The starting design is an antibody Fv set against CST complex subunit TEN1 from Schistosoma. Its structures and all effects on binding are a prediction model's presumably reasonable guesses, not measurements.

Target sequence: MPRNAEVHICHGKYLVAGICKNRKFRLVGLQEQLSKEGHTPYLHDTSDLYEVTEIKVNEEVVHQCKVTDFQFGGDGELDPLCKIIVDKVNTAY

Starting design: VH: EVQLVESGGGLVQPGGSLRLSCAASEITFGKYLMRWVRQAPGKGLEWVSDIYSKHLKHYADSVKGRFSISRDNSKNTMYLQMSDLRAEDTAVYYCARNELNEFQENWVWGQGTTVTVSS VL: DIQMTQSPASLSASVGDRVTISCQASQDISDYLNWYQHKPGRAPKLLIFDASFLETGVPSRFSGSGSGTHFTLTISSLQPEDIATYYCLQDYNYPYTFGGGTKVEIK

Computed backbone of the complex, before any changes:
């Protein structure tokens, strides 16, 4: 079981009520769940990733989704996307 | 209406410890960011620490390794445990909370508590 | 760490004047720039977030602009209650950092 992976979360702006914003709150749950598992998450605002989130371990993209696929807020415990991503991070090591 | 009240400030000698508390006036649903900001006498504002959740915490370089942020949701209270205090930690400490909102910021601030580190 | 440089350090202006305050980041921070107003004995108050969005309840005479490394806060018509120190804060990457502040006074 991999531990202390550096997990790079690349994200960009997305639409909120018709306004293009850089709100990081949809990524809080993922960061909490990765940290709980002993990994170190890093957020990267990437202007080329409109509405897209890419999760990278060892320079490989292990998951790609829309930032809005995450539940808004919370610790990610009950977000099935966070569980999927944590499992992928653990197996990518 | 949520109000934040800081407490635990006071006079302490260099090398000492204090624990600051930031109590919210009511229990709130949802998740929120909590923050400490300080201002030393005659100086500008300095960001000190954030806590999003149990394992997601961040610190300014000037306090890393000496300060520890935590919160107790059952008491609706955030804490800043300060250790190995130094003269430069003398400041008014403000706590703040941002209730998550995709449309705008939603900050609530306390009125501050004073920490004085002096012989 | 991202360093934030504010200018001027202080200014004096008359009621009704247009006031502009600058903030420069040591690296590209996109639009992750916030402006705070701070009066002695009171908590800081958020004025502008995401470089240009006005916080609820803040008078429309305040505005923000910029992206990347250079940002400005403008008060279109200075009022007596605007006497304060103004700070920019980057929330692009931890550790978050304030500028050194700009003290605004009335002549």
């Amino acid at each position: 079981m991999p531990r202390n992976a550096e997990v790079h979360i690349c994200h960009g702006k997305y639409l909120v009520a018709g306004i293009c914003k850089n709100r990081k709150f949809r990524l809080v749950g993922l960061q909490e769940q990765l940290s709980k598992e002993g990994h170190t998450p890093y957020l990267h605002d990437t202007s080329d990733l409109y509405e897209v989130t890419e999760i990278k371990v060892n320079e490989e993209v292990v998951h790609q989704c829309k930032v809005t696929d995450f539940q808004f807020g919370g610790d990610g415990e009950l977000d099935p996307l966070c569980k999927i991503i944590v499992d992928k991070v653990n197996t990518a090591y | 209406e949520v109000q934040l009240v800081e407490s635990g400030g006071g006079l302490v000698q260099p090398g000492g410890s204090l624990r600051l508390s930031c109590a919210a006036s009511e229990i709130t649903f949802g998740k929120y960011l909590m923050r400490w900001v300080r201002q030393a006498p005659g100086k500008g504002l300095e960001w000190v620490s954030d806590i999003y959740s149990k394992h997601l915490k961040h610190y300014a370089d000037s306090v890393k390794g000496r300060f520890s942020i935590s919160r107790d949701n059952s008491k609706n209270t955030m804490y800043l445990q300060m250790s190995d205090l130094r003269a430069e930690d003398t400041a008014v400490y403000y706590c703040a909370r941002n209730e998550l909102n995709e449309f705008q910021e939603n900050w609530v601030w306390g009125q501050g508590t004073t920490v004085t580190v002096s012989s | 760490d991202i360093q934030m440089t504010q200018s001027p350090a202080s200014l004096s202006a008359s009621v009704g004047d247009r006031v502009t305050i600058s903030c420069q980041a040591s690296q590209d921070i996109s639009d992750y720039l916030n402006w705070y107003q701070h009066k002695p004995g009171r908590a800081p108050k958020l004025l502008i977030f995401d470089a240009s969005f006005l916080e609820t309840g803040v008078p429309s005479r305040f505005s923000g602009s910029g992206s990347g490394t250079h940002f400005t806060l403008t008060i279109s018509s200075l009022q007596p209650e605007d006497i304060a120190t103004y700070y920019c804060l980057q929330d692009y990457n931890y550790p978050y950092t304030f500028g050194g502040g700009t003290k605004v006074e009335i002549k």

Binder residues carry HC (heavy chain) or LC (light chain), unmarked residues are the target's, and numbering runs sequentially along each chain. CDR-H2 lies against the target helix around Glu32. CDR-H3 reaches Val16, Phe25 and Phe72 and forms salt bridges with Arg23 and Arg26, while the light chain meets Asn22, Lys24 and Asp45.

## Trial 1: HC 98

What does an aromatic ring do in HC Asn98→Phe?

Prediction: Predicted affinity decreases sharply. The asparagine only grazes Phe25, and the variant has no reliable pose. The ring may be too bulky here, so the starting design remains the parent sequence.

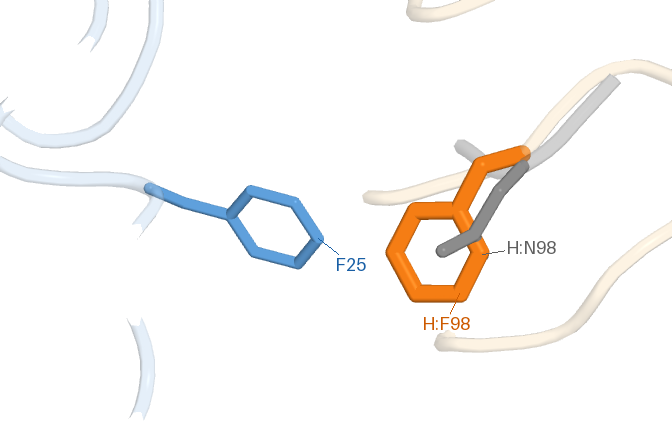
HC Asn98→Phe overlaid on the parent pose near Phe25, with the old side chain gray, the new one orange and the target blue. Only one of the repeated predictions is pictured each time, with dashes for its possible hydrogen bonds; the text follows the consensus of the predictions, so the two can differ.

## Trial 2: HC 55

What follows from exchanging rings with HC His55→Tyr?

Prediction: Predicted affinity increases. Tyrosine gives up histidine's side-chain hydrogen bond to Glu32 but keeps the backbone bond and still rests on Glu32, Ser35 and Lys36. New backbone bonds join HC Lys54 to Glu32 and HC Asn101 to Arg23. The larger ring may seat the loop better along the helix, and the swap is kept.

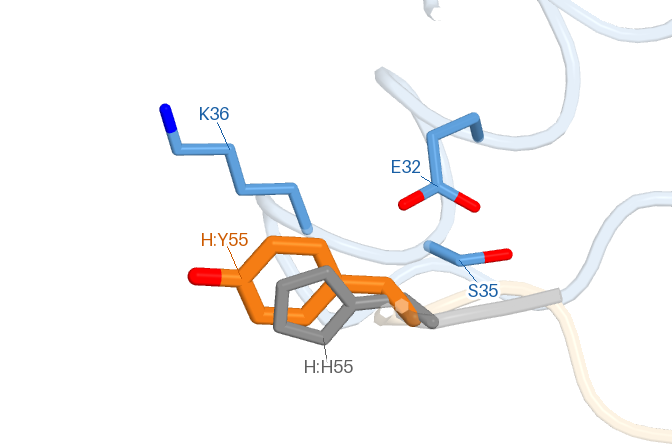
HC His55→Tyr beside Glu32, Ser35 and Lys36.

## Trial 3: HC 98 and 101

How does CDR-H3 take the hydrophobic pair HC Asn98→Val/HC Asn101→Met?

Prediction: There is a large decrease in predicted affinity. In the parent sequence, HC Asn98 skims Phe25 and HC Asn101 has its backbone bond to Arg23. The variant cannot be placed with confidence, and neither swap can be blamed alone.

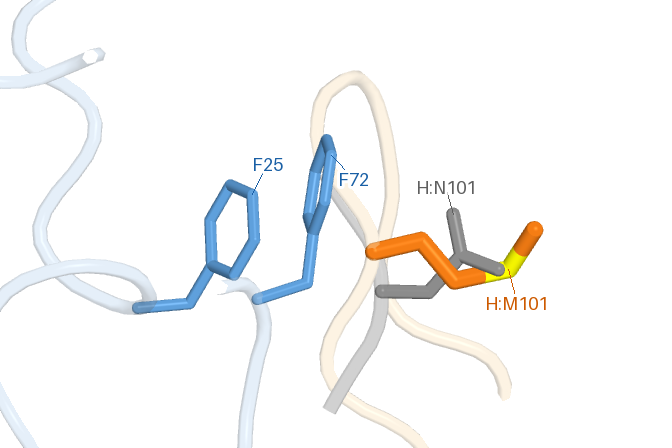
HC Asn101→Met with Phe25 and Phe72.

## Trial 4: HC 101

What about HC Asn101→Leu by itself?

Prediction: Predicted affinity decreases. Leucine loses the backbone bond to Arg23 and merely brushes that residue and Phe25, while LC Phe49 also leaves Arg23. A bulky nonpolar group may shift the loop without finding useful packing.

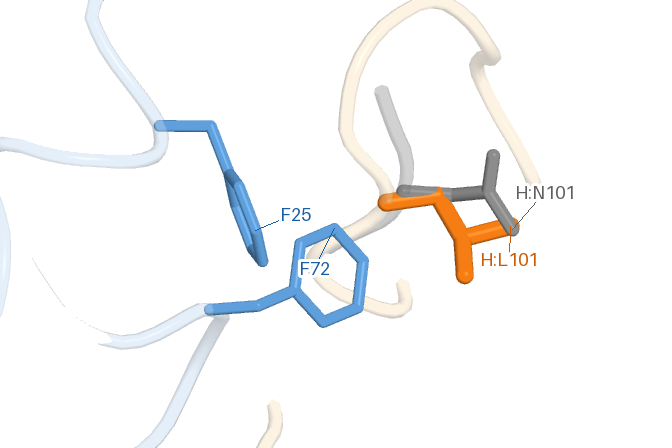
HC Asn101→Leu near Phe25 and Phe72.

## Trial 5: LC 92

Does removing a hydroxyl through LC Tyr92→Phe matter?

Prediction: Predicted affinity is essentially unchanged. Faint contact with Lys24 and Asp45 becomes a backbone bond to Lys24, but other light-chain contacts with Asn22 and Arg23 disappear. These changes may cancel, and the parent sequence stands.

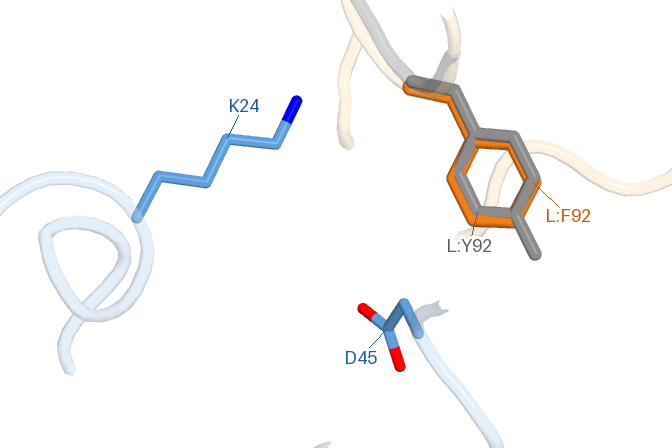
LC Tyr92→Phe with Lys24 and Asp45.

## Trial 6: HC 31 and 52

What comes of HC Lys31→Arg/HC Tyr52→Phe?

Prediction: Predicted affinity holds about level. Arginine keeps contact with Gly74 but leaves Asp75. Phenylalanine loses tyrosine's hydrogen bond to the Gly74 backbone, yet stays against Val28 and Glu32 and reaches Asp75. The ring seems to matter more than its hydroxyl. Neither swap is kept.

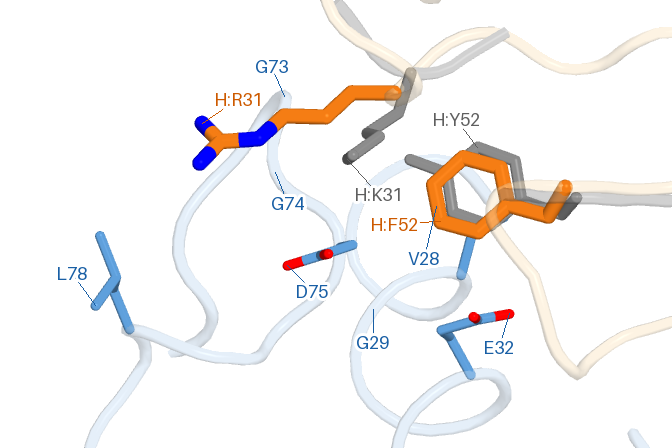
HC Lys31→Arg/HC Tyr52→Phe among Val28, Glu32, Gly74 and Asp75.

## Trial 7: HC 53 and 100

What if one side chain shrinks and another grows, in HC Ser53→Ala/HC Leu100→Tyr?

Prediction: The pair increases predicted affinity. Alanine stays against Glu32, adding a backbone bond to it and contact with Asp75. Tyrosine spans Phe25 and Phe72, where leucine met Phe25 and Val28, plausibly a better aromatic fit.

CDR-H1 also rearranges: HC Gly30 bonds backbone to backbone with Gly74, and HC Tyr32 replaces HC Lys31 against Gly74 and Asp75. The bond from HC Asn101 to Arg23 vanishes, so it appears dispensable. Both swaps enter the parent sequence, their shares unresolved.

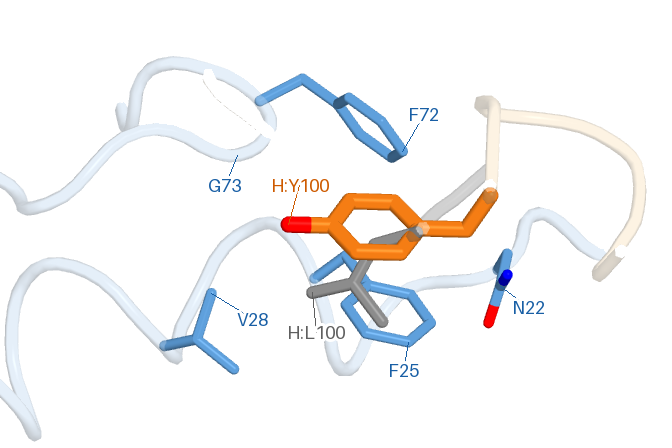
HC Leu100→Tyr with Phe25, Val28, Phe72 and Gly73.

## Trial 8: CDR-H2 and CDR-L1

How does the design respond to HC Tyr52→Pro/HC Leu56→Pro/LC Asp31→Ala?

Prediction: Predicted affinity decreases greatly. No dependable pose emerges. The two original heavy-chain residues cover Val28, Gln31 and Glu32, and LC Asp31 forms a salt bridge with Lys13. Proline restricts the backbone and lacks an amide hydrogen, so it may distort CDR-H2, though losing the charge could contribute.

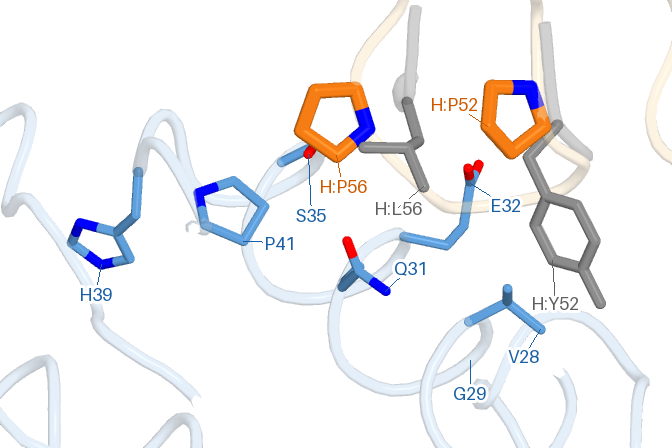
HC Tyr52→Pro/HC Leu56→Pro overlaid on the parent pose near Val28, Gln31 and Glu32.

## Trial 9: HC 52, HC 101 and LC 91

Where does HC Tyr52→Thr/HC Asn101→Asp/LC Asp91→Thr lead?

Prediction: It brings a steep decrease in predicted affinity. The swaps remove the ring on Val28 and Glu32, put a charge near Phe72 and neutralize a salt-bridge partner of Lys24. With the variant's placement uncertain, any of these could be responsible.

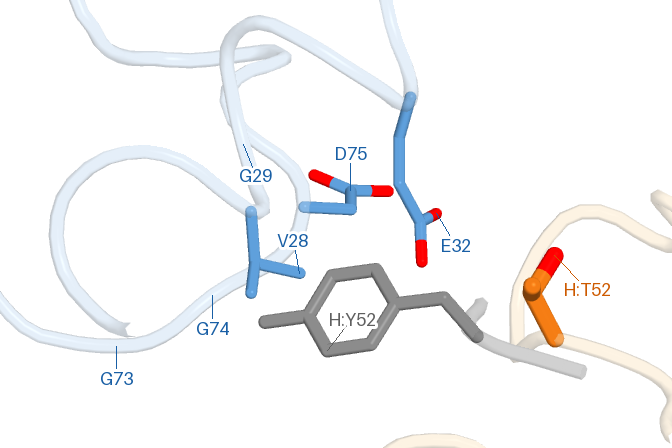
HC Tyr52→Thr with Val28, Glu32 and Gly74.

## Trial 10: HC 33

What changes with HC Leu33→Tyr?

Prediction: Predicted affinity stays about the same. Both side chains lie against Phe25, and the ring finds no additional partner. Leucine stays.

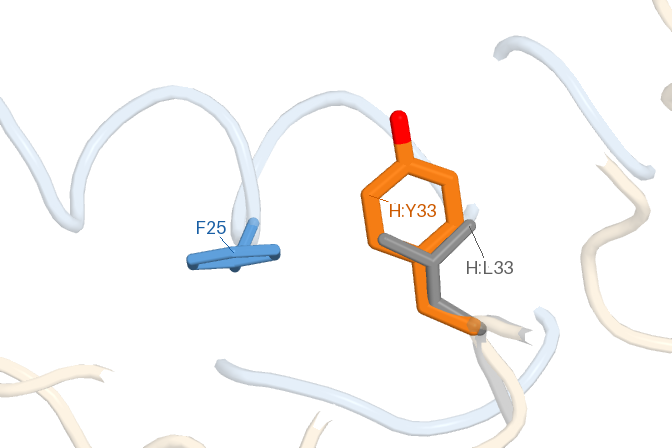
HC Leu33→Tyr beside Phe25.

## Trial 11: HC 53, HC 98 and LC 93

What is the effect of HC Ala53→Leu/HC Asn98→Phe/LC Asn93→Asp?

Prediction: Predicted affinity decreases by a wide margin. HC Leu53 touches Asp75 but loses Glu32, HC Phe98 finds no lasting partner, and LC 93 still only grazes Leu43. HC Gly30 and HC Tyr32 let go of the Gly74 loop. Crowding is plausible, but HC Asn98→Phe was already damaging alone, so the other swaps' roles are unclear.

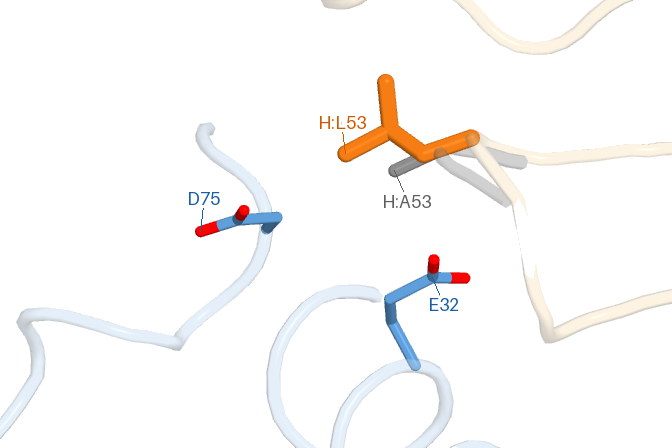
HC Ala53→Leu with Glu32 and Asp75.

## Trial 12: HC 55 and 56

How does the polar pair HC Tyr55→Gln/HC Leu56→His fare?

Prediction: A large decrease in predicted affinity follows. The parent residues cover Gln31, Glu32, Ser35 and Lys36, whereas the variant yields no trustworthy pose. Although these target residues are polar, their carbon segments may favor aromatic or aliphatic partners.

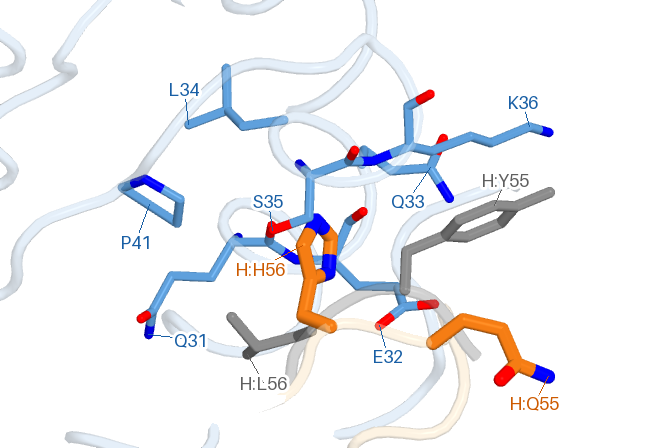
HC Tyr55→Gln/HC Leu56→His overlaid on the parent pose near Gln31, Glu32, Ser35 and Lys36.

## Trial 13: HC 52 and LC 32

What happens when two tyrosines change, in HC Tyr52→Arg/LC Tyr32→Phe?

Prediction: Predicted affinity decreases strongly. Arginine scarcely reaches Val28 and Glu32, and both this position and CDR-H1 lose contacts with Gly74. LC Phe32 lies against Asn22, Lys24 and Asp45 but cannot make tyrosine's hydrogen bond to Asp45. Either swap could be responsible, and a new salt bridge from HC Glu105 to Arg23 does not compensate.

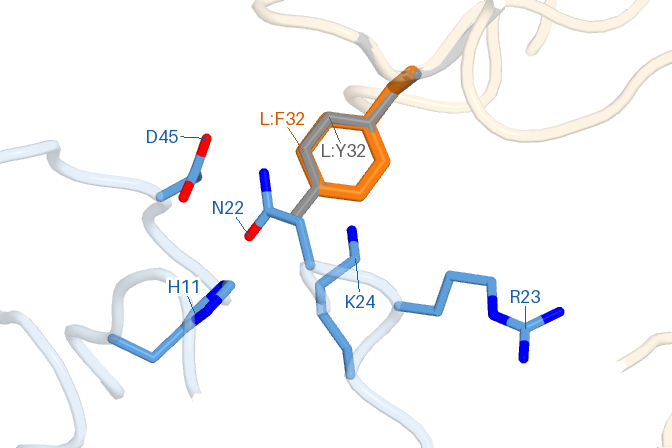
LC Tyr32→Phe with Asn22, Lys24 and Asp45.

## Trial 14: CDR-H3 and CDR-L1

What should we expect from HC Asn101→Ser/HC Glu105→Leu/LC Ser30→Asn?

Prediction: Together they increase predicted affinity. LC Asn30 hydrogen-bonds to Asn22 and Asp45, where the shorter serine hardly reached Asp45. HC Leu105 gives up a salt bridge to Lys24 but remains on Phe25, and HC 101 stays at the fringe of Phe72. Longer polar reach and a nonpolar neighbor for Phe25 may both help. All three swaps are carried forward.

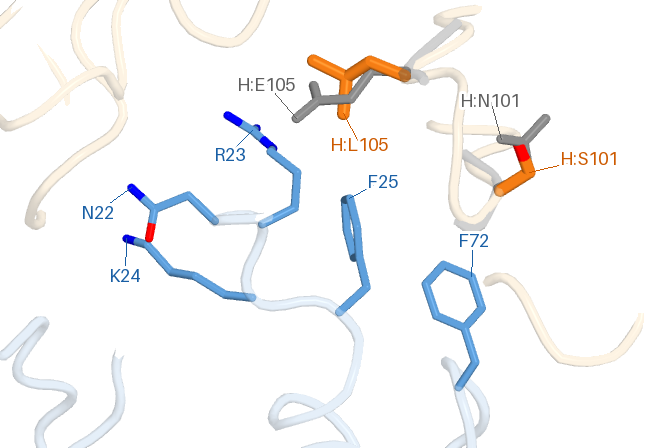
HC Asn101→Ser/HC Glu105→Leu near Arg23, Lys24, Phe25 and Phe72.

## Trial 15: HC 56 and LC 34

How does HC Leu56→Phe/LC Asn34→Asp compare?

Prediction: Predicted affinity decreases. Phenylalanine keeps Gln31 and the backbone bond to Glu32, but trades packing against Glu32 for Pro41. LC Asp34 loses a marginal contact with Arg23. A poorer helix fit or an unpartnered charge might be the cause, but the contacts do not settle it.

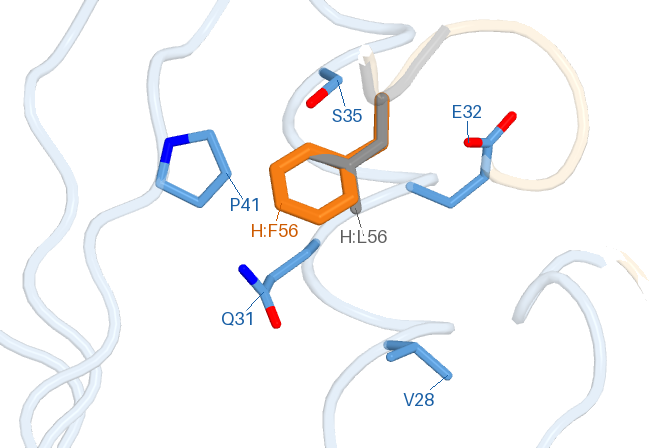
HC Leu56→Phe with Gln31, Glu32 and Pro41.

## Trial 16: HC 100, 103 and 105

What do two reversions and a new hydroxyl do in HC Tyr100→Leu/HC Phe103→Tyr/HC Leu105→Glu?

Prediction: The combination decreases predicted affinity. HC Leu100 keeps Phe25 but loses Phe72 and Gly73, HC 103 moves from Val16 and Ile19 to Ala17, and HC Glu105 leaves Phe25 for a salt bridge with Arg23. Backbone bonds from HC Gly30 and HC Ala53 also go. These losses seem to outweigh the new charge pair, and the parent sequence stays.

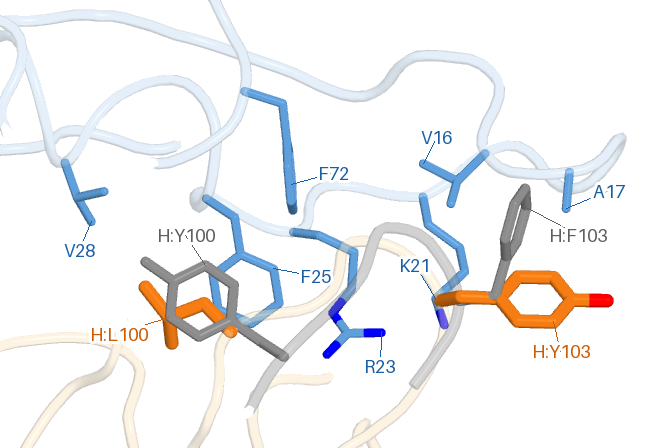
HC Tyr100→Leu/HC Phe103→Tyr among Val16, Ala17, Phe25 and Phe72.

## What the target wants

The best design comes from trial 14 and has far higher predicted affinity than the start. It carries HC Ser53→Ala/HC His55→Tyr/HC Leu100→Tyr/HC Asn101→Ser/HC Glu105→Leu/LC Ser30→Asn.

Final design: VH: EVQLVESGGGLVQPGGSLRLSCAASEITFGKYLMRWVRQAPGKGLEWVSDIYAKYLKHYADSVKGRFSISRDNSKNTMYLQMSDLRAEDTAVYYCARNEYSEFQLNWVWGQGTTVTVSS VL: DIQMTQSPASLSASVGDRVTISCQASQDINDYLNWYQHKPGRAPKLLIFDASFLETGVPSRFSGSGSGTHFTLTISSLQPEDIATYYCLQDYNYPYTFGGGTKVEIK

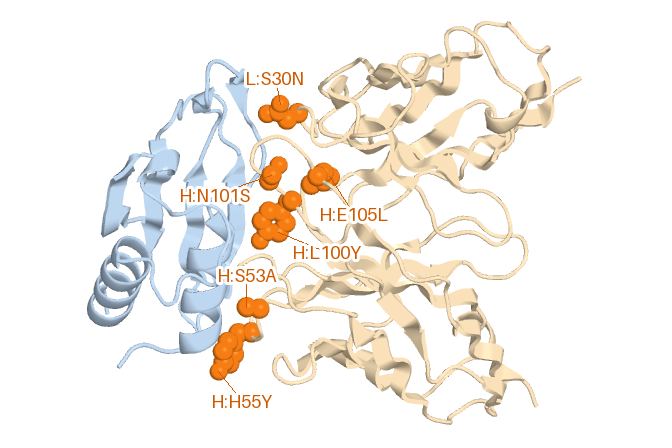
The final complex, with the target pale blue, the binder pale orange and side chains that differ from the start as orange spheres.

Along the Glu32 helix, the predictions favor an aromatic ring at HC 52, a small alanine at HC 53, tyrosine at HC 55 and leucine at HC 56, supported by backbone hydrogen bonds. Around Phe25 and Phe72 they favor aromatic and nonpolar packing from HC Tyr100 and HC Leu105, with HC Phe103 on Val16 and Ile19. Polar partners complete the modelled interface: LC Asn30 and LC Tyr32 for Asn22 and Asp45, LC Asp50 and LC Asp91 for Arg23, and HC Glu102 for Arg26. Of the retained swaps, only HC His55→Tyr was tested alone.

The predictions argue against phenylalanine at HC 98 and leucine at HC 101. With less certainty, because those swaps came in groups, they also disfavor proline in CDR-H2, losing the ring at HC 52, and replacing the packing pair at HC 55 and 56 with more polar side chains.